User: A tryptophan on a loop marks a site on the ADP-ribose pyrophosphatase YjhB, a NUDIX enzyme from Phyllobacteriaceae. What suits a nanobody binding there?

Target: MVISLIHGVSVICRRDGRFLLVERGREPWKGWLAFPGGSLEEGETPVEAARRELMEETGLLAEKLTHFTTVDLSQDSGSAYDTSYYLAVYRADGVTGDAVAADDAAAILWLDLMEMARAKITESTLIVARQVAHLDEGMQ

Starting nanobody: DVQLQESGGGLVQAGGSLRLSCAASGSFGGALNQGWWRQAPGKEREFVARITLFGRTDLADSVKGRFTISIDSAENTLALQMNRLKPEDTAVYYCFAVTFGNYWGQGTQVTVSS

Co-folded model of the target and the binder:
């Protein structure tokens, strides 16, 4: 397993058609909405990072974190500077607690896709949210 | 689709400074990995600098200490501050963004005269 290649994590929480988002509290992209998430700490597995970031930024605990997708952050350049970047995205189930913005998060929001499409939101968050919604609708 | 547009290029004397900006069309913003590459005449494109969504920065050895990459979140722009410019920095500078695909700008010329 090449865990050392995972640079960061994001966590998807969805309730009643709405996604849990945090407003970023610091640069880069301060003020923009994103899934809870962040960089791995030294010695941390991606799933450990996902659980930690969810707790630190929102105060929420998940009973289960399931790997949803891994996004290659590399650019197609042939450069040694870009080949080791990945974002691991987890879906949270059995989420307990009351969401309260904390750590690097300035605010907590629960938005549906239409609200997200109108918001100042990071591109990866919107794309992943649409993928999740498409899969969930396919079960209907 | 996403279009990236560079600005701020031009002619500057050695030792001078320039600030490049890159803006994205539409609602695109907050790419996972954003940065700058450059290409001098007759040479291959070379990496200059990048910044990730989480704030990690990497700069090419040739520009460390002279260039700074940043994001202006309020204006939804990527910036490259270039100080102590050298003739060797003369190139077309391209911004790039990575999310679920690779996006490149059209390039802006930087010319550093001796």

Reply: That tryptophan is the target's Trp29, with each chain numbered sequentially rather than by an antibody scheme. All structures and outcomes here are computational predictions, not assay results.

User: If the binder's Phe28 to Leu, Gly30 to Phe and Leu53 to Phe are the only replacements, does binding stay the same?

Reply: No, predicted binding decreases. Originally, Phe28 rests against target Glu123, Gly30 grazes the site, and Leu53 meets target Trp29 and Thr122. The variant has no reliable pose to explain the drop.

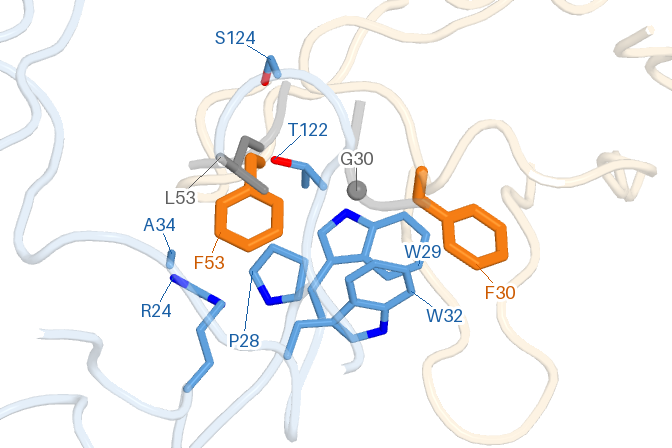
Leu53 to Phe and Gly30 to Phe near target Trp29 and Thr122, with old side chains gray, new ones orange and target residues blue. Each close-up shows one of several predicted models, with close polar atoms joined by dashes; the text follows the consensus of the predictions, so the two can differ.

User: Would I regret ordering Phe28 to Leu, Gly30 to Ala, Phe54 to Trp and Thr99 to Ile?

Reply: Probably; predicted binding gets far worse. Phe54 lies against the target's strands at Gly38 and Leu87. Tryptophan may be too large there, but the pose is uncertain and no replacement is isolated.

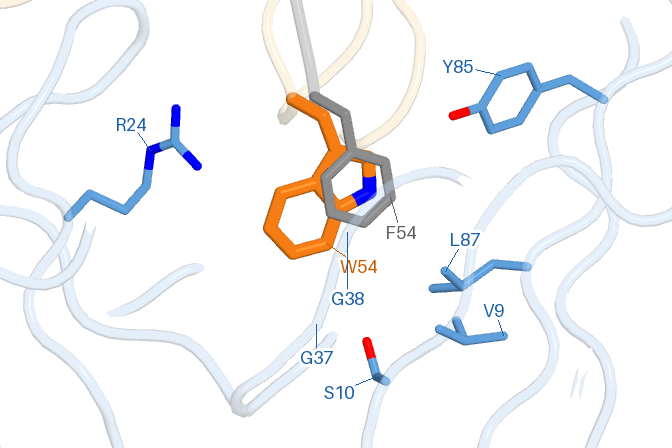
Phe54 to Trp near target Gly38 and Leu87.

User: What is your estimate for Gly29 to Ser, Thr52 to Asn, Arg56 to Lys and Thr99 to Ser?

Reply: Binding weakens, by this prediction. Asn52 gains a hydrogen bond to target Tyr85, but Lys56 loses arginine's bond to it. Ser29 and Ser99 lose, respectively, a backbone bond and packing with target Glu123. These losses may outweigh the gain.

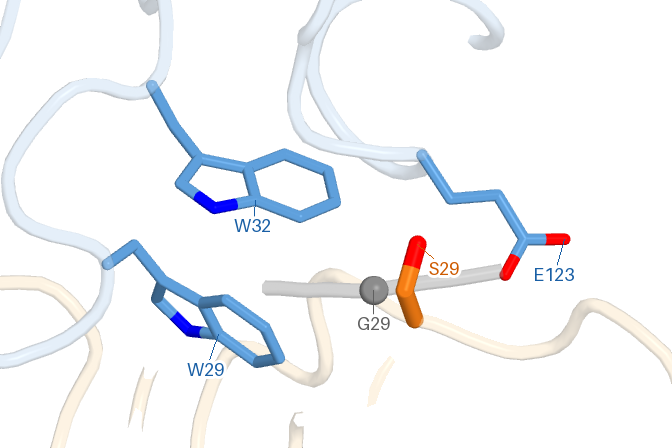
Gly29 to Ser near target Trp32 and Glu123.

User: A colleague thinks Gly30 to Tyr, Arg50 to Met, Phe96 to Ser and Thr99 to Asn would alter binding. Is that true?

Reply: Yes, predicted binding is far poorer, with no dependable pose. Arg50, Phe96 and Thr99 originally meet target Tyr85, Gln75 and Glu123 respectively, so several supports may go at once.

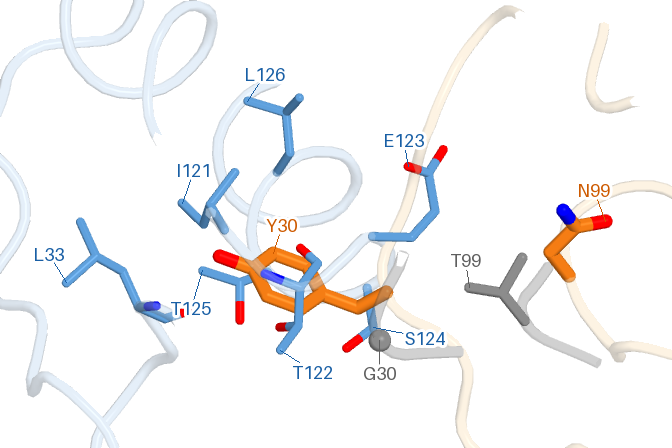
Gly30 to Tyr and Thr99 to Asn, overlaid on the earlier pose, near target Glu123 and Ser124.

User: Describe the affinity change from Gly29 to Ser, Leu53 to Phe and Thr99 to Ser.

Reply: Predicted affinity rises, making this the best design so far. Phe53 keeps leucine's contacts and adds packing against target Arg24 and Ala34, suggesting that a ring fills this space better. Ser29 meets target Trp32 and this time keeps the backbone bond to Glu123, while Ser99 makes little contact. All three carry forward.

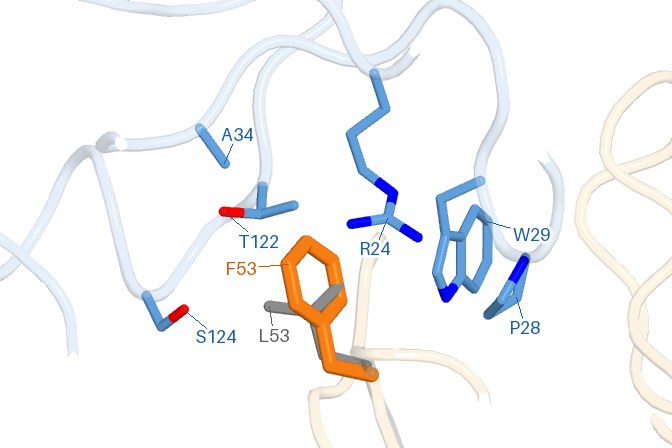
Leu53 to Phe near target Arg24, Trp29 and Ala34.

User: How do Phe28 to Leu and Asn33 to Leu affect the bound state?

Reply: Its predicted stability is about the same, so neither is kept. Leu33 trades a hydrogen bond to target Leu73's backbone for packing against Leu73 and Gln75, perhaps an even exchange. Binder position 28 stays peripheral.

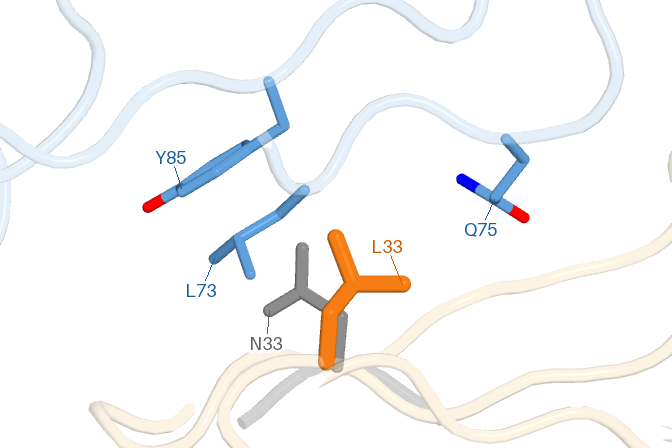
Asn33 to Leu near target Leu73, Gln75 and Tyr85.

User: With Leu32 to Asn, Phe53 to Leu, Gly55 to Arg and Phe100 to Trp, does binding stay the same?

Reply: No, predicted binding drops sharply, and no clear pose emerges. Leu32 normally touches target Leu73, and Phe100 touches target Val71 and Ile127. Polar asparagine or bulky tryptophan may suit that greasy surface poorly, and the Phe53 ring is also gone.

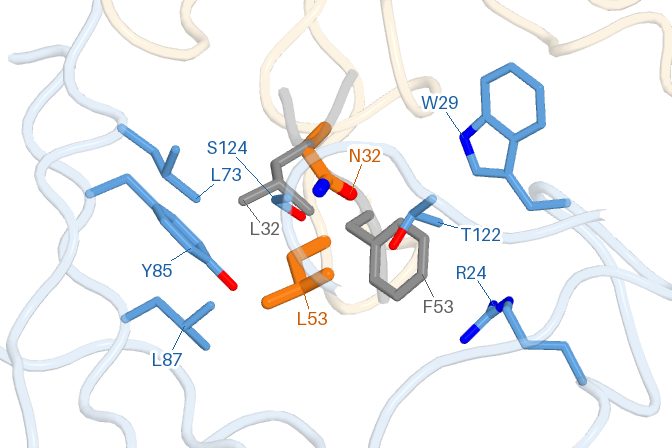
Phe53 to Leu and Leu32 to Asn, overlaid on the earlier pose, near target Trp29 and Leu73.

User: Would I regret ordering Ile51 to Phe, Thr52 to Gly, Gly55 to Ile and Ser99 to Met?

Reply: Probably; modelled binding is far worse. Thr52 loses the side chain that meets target Tyr85, while three positions with little contact grow. Without a trustworthy pose, the cause stays open.

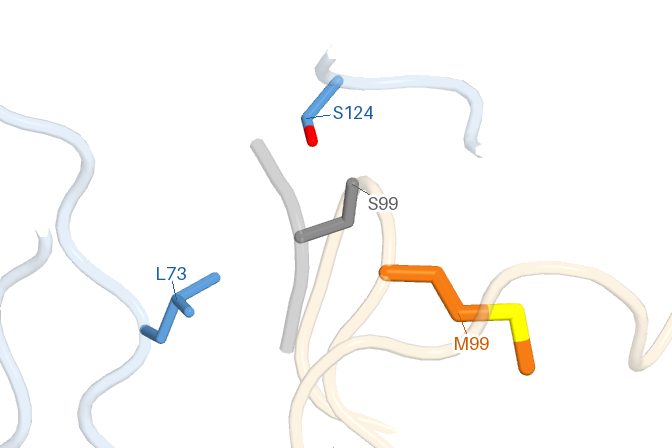
Ser99 to Met near target Leu73 and Ser124.

User: Do Gly30 to Arg and Phe54 to His strengthen, weaken or preserve binding?

Reply: They weaken it greatly, by this prediction, leaving the pose unresolved. Phe54 covers target Gly37, Gly38 and Leu87, where a smaller, more polar ring may fit poorly. Arg30 could also contribute.

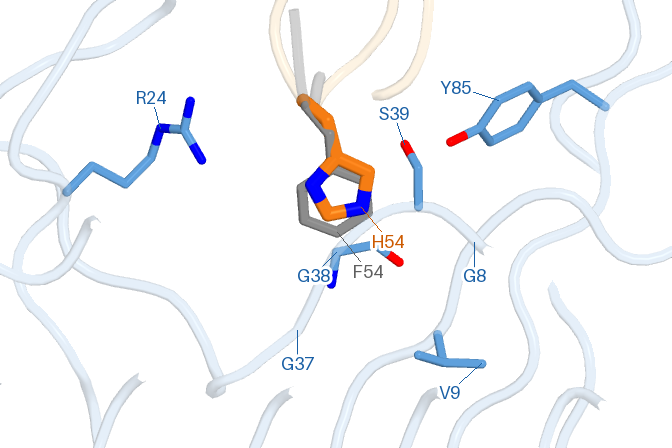
Phe54 to His, overlaid on the earlier pose, near target Gly37 and Gly38.

User: My colleague expects Phe28 to Arg, Ser29 to Trp, Asn33 to Phe and Ile51 to Phe to shift binding. Do you agree?

Reply: Yes, predicted binding is much poorer. Ser29 and Asn33 normally bond to the target's backbone at Glu123 and Leu73. Large rings might crowd these spots, though no reliable pose confirms it.

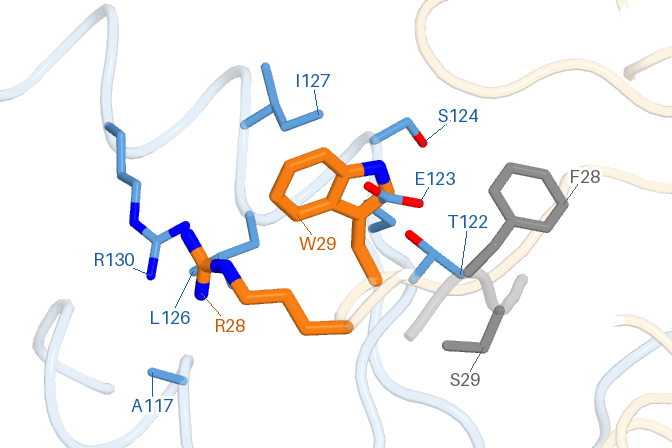
Ser29 to Trp and Phe28 to Arg, overlaid on the earlier pose, near target Glu123 and Ile127.

User: What happens to affinity with Phe28 to Leu, Asn33 to Leu, Thr52 to Asp and Asp58 to Glu?

Reply: Predicted affinity rises, and all four carry forward. Asp52 adds a hydrogen bond to target Tyr85, and the longer Glu58 gains one to target Tyr81. Carboxylates are good partners for tyrosine hydroxyls. Since the two leucines alone are neutral in an earlier round, the acidic pair probably makes the difference.

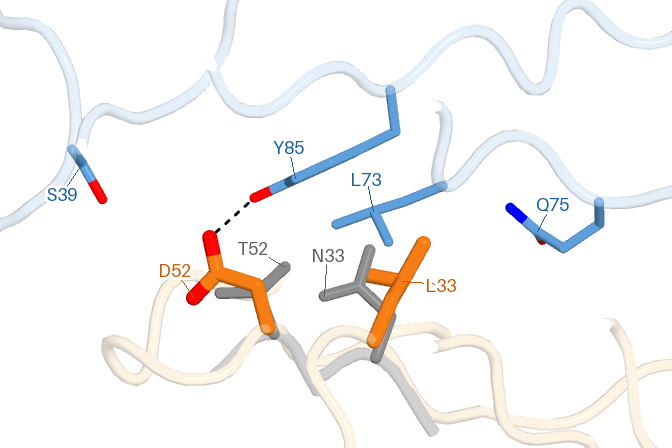
Asn33 to Leu and Thr52 to Asp near target Leu73 and Tyr85.

User: How would you characterise the impact of Gly30 to Phe and Val98 to Ser?

Reply: The modelled bound state is stabilised, and both join the best design so far. Ser98 still nestles against target Leu73 and now hydrogen-bonds to its backbone, which valine's side chain cannot do. Phe30 only brushes the target, but neighbouring Leu28 and Ser29 gain contact with target Trp29, so the loop may settle differently. Either replacement could be responsible.

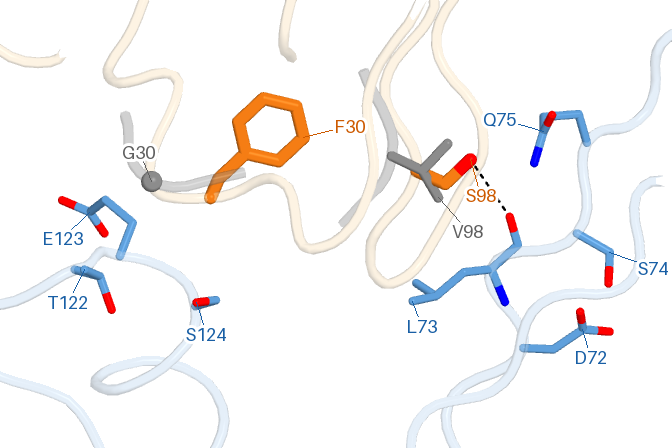
Val98 to Ser and Gly30 to Phe near target Leu73 and Glu123.

User: If Ser98 to Tyr and Phe100 to Gly are the only differences, is binding unchanged?

Reply: No, it is predicted to fall steeply. Tyr98 touches target Val71 and Leu73 but loses the backbone bond. Gly100 gives up the ring's contacts with target Val71, Ile127 and Val128, probably leaving that hydrophobic patch poorly covered.

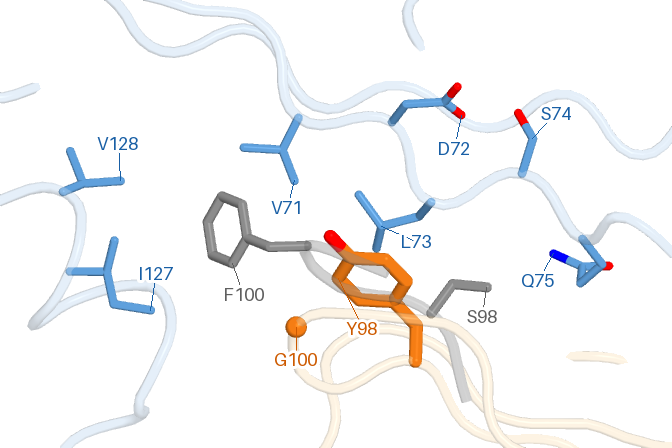
Ser98 to Tyr and Phe100 to Gly near target Val71, Leu73 and Ile127.

User: Would I regret ordering Arg56 to Lys, Phe96 to His, Ser98 to Thr and Phe100 to Gln?

Reply: Probably; predicted binding gets worse. His96 gains a hydrogen bond to target Gln75, Thr98 keeps serine's contacts, and Lys56 stays marginal. Gln100, however, retains only target Ile127, and Ser29 loses its bonds to target Ser124, both plausible costs.

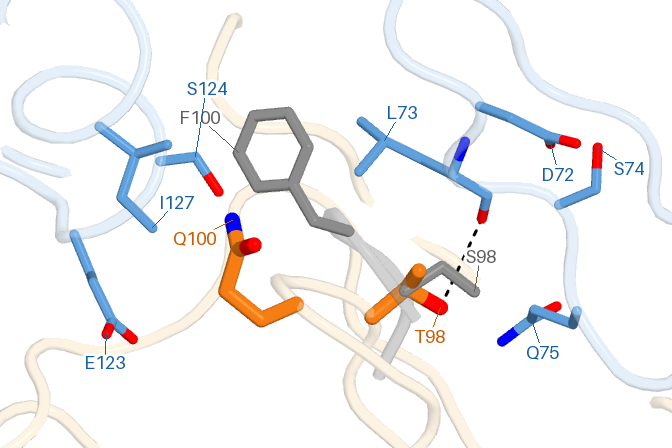
Phe100 to Gln and Ser98 to Thr near target Leu73 and Ile127.

User: What is your estimate for Phe53 to Ser and Phe100 to Ile?

Reply: Binding weakens greatly, by this prediction, with no settled pose. The rings that meet target Trp29 and Ile127 both disappear, and the smaller side chains probably leave gaps.

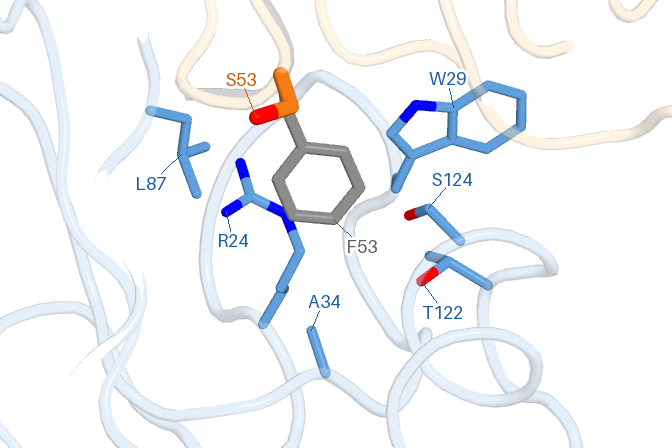
Phe53 to Ser, overlaid on the earlier pose, near target Arg24 and Trp29.

User: Is it true, as my colleague thinks, that Phe30 to Leu, Phe54 to Glu and Gly55 to Thr affect binding?

Reply: Yes, computed binding is far poorer. Glu54 would put a charge where phenylalanine covers the target's glycines and Leu87. Burying it could be costly, but the pose is uncertain and the other replacements may matter.

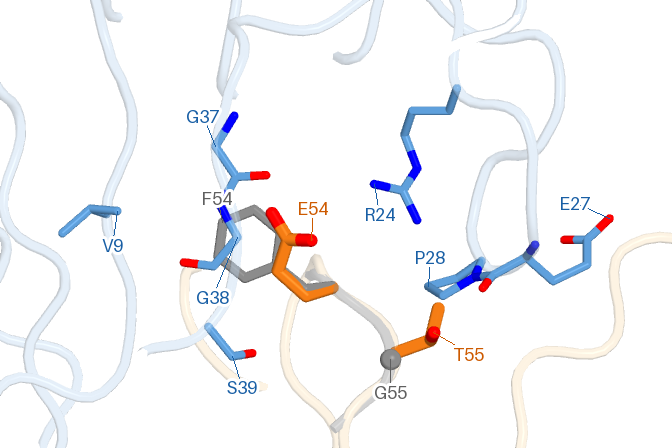
Phe54 to Glu and Gly55 to Thr, overlaid on the earlier pose, near target Pro28, Gly37 and Gly38.

User: Describe the affinity change from Leu28 to Phe, Phe30 to Gly and Phe53 to Tyr.

Reply: Predicted affinity falls. Tyr53 hydrogen-bonds to target Thr122 and, through its backbone, Arg24, but loses packing against Arg24 and Ala34. Phe28 loses leucine's contact with target Trp29, and Ser29 loses bonds to the target's backbone, so tyrosine may not be the cause.

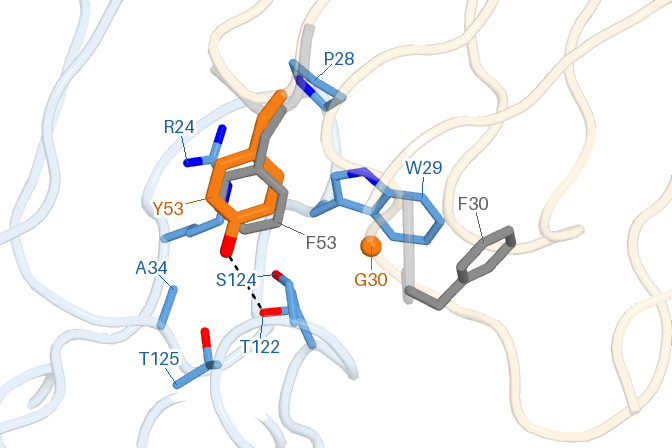
Phe53 to Tyr and Phe30 to Gly near target Arg24, Trp29 and Thr122.

User: Which design is best overall, and what does this target want?

Reply: The design from the Gly30 to Phe and Val98 to Ser round has a confident modelled interface and is predicted to bind far better than the start.

Its sequence: DVQLQESGGGLVQAGGSLRLSCAASGSLSFALLQGWWRQAPGKEREFVARIDFFGRTELADSVKGRFTISIDSAENTLALQMNRLKPEDTAVYYCFASSFGNYWGQGTQVTVSS

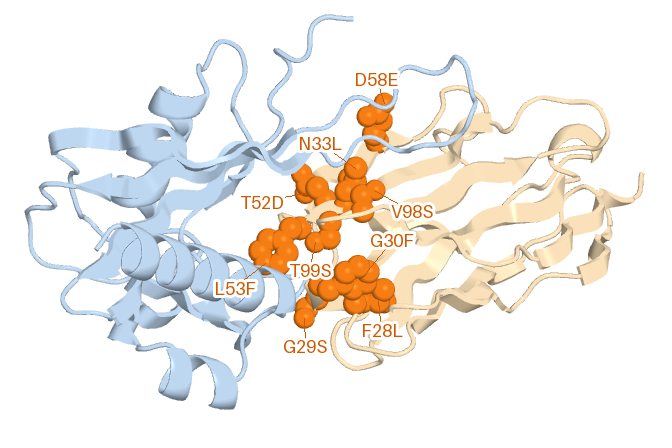
The final complex, with the target pale blue, the binder pale orange and side chains that differ from the start as orange spheres.

The predictions favor phenylalanine at three binder positions: 53 against target Arg24 and Trp29, 54 over target Gly37, Gly38 and Leu87, and 100 on target Val71, Ile127 and Val128. Binder Leu32 adds hydrophobic packing at target Leu73. Around these, they favor small serines at binder positions 29 and 98 that bond to the target's backbone, and acids at 52 and 58 facing its tyrosines.

They disfavor shrinking those three rings, making them polar, or putting tryptophan at 54 or 100. Because the replacements come in groups, each single-position preference remains an inference.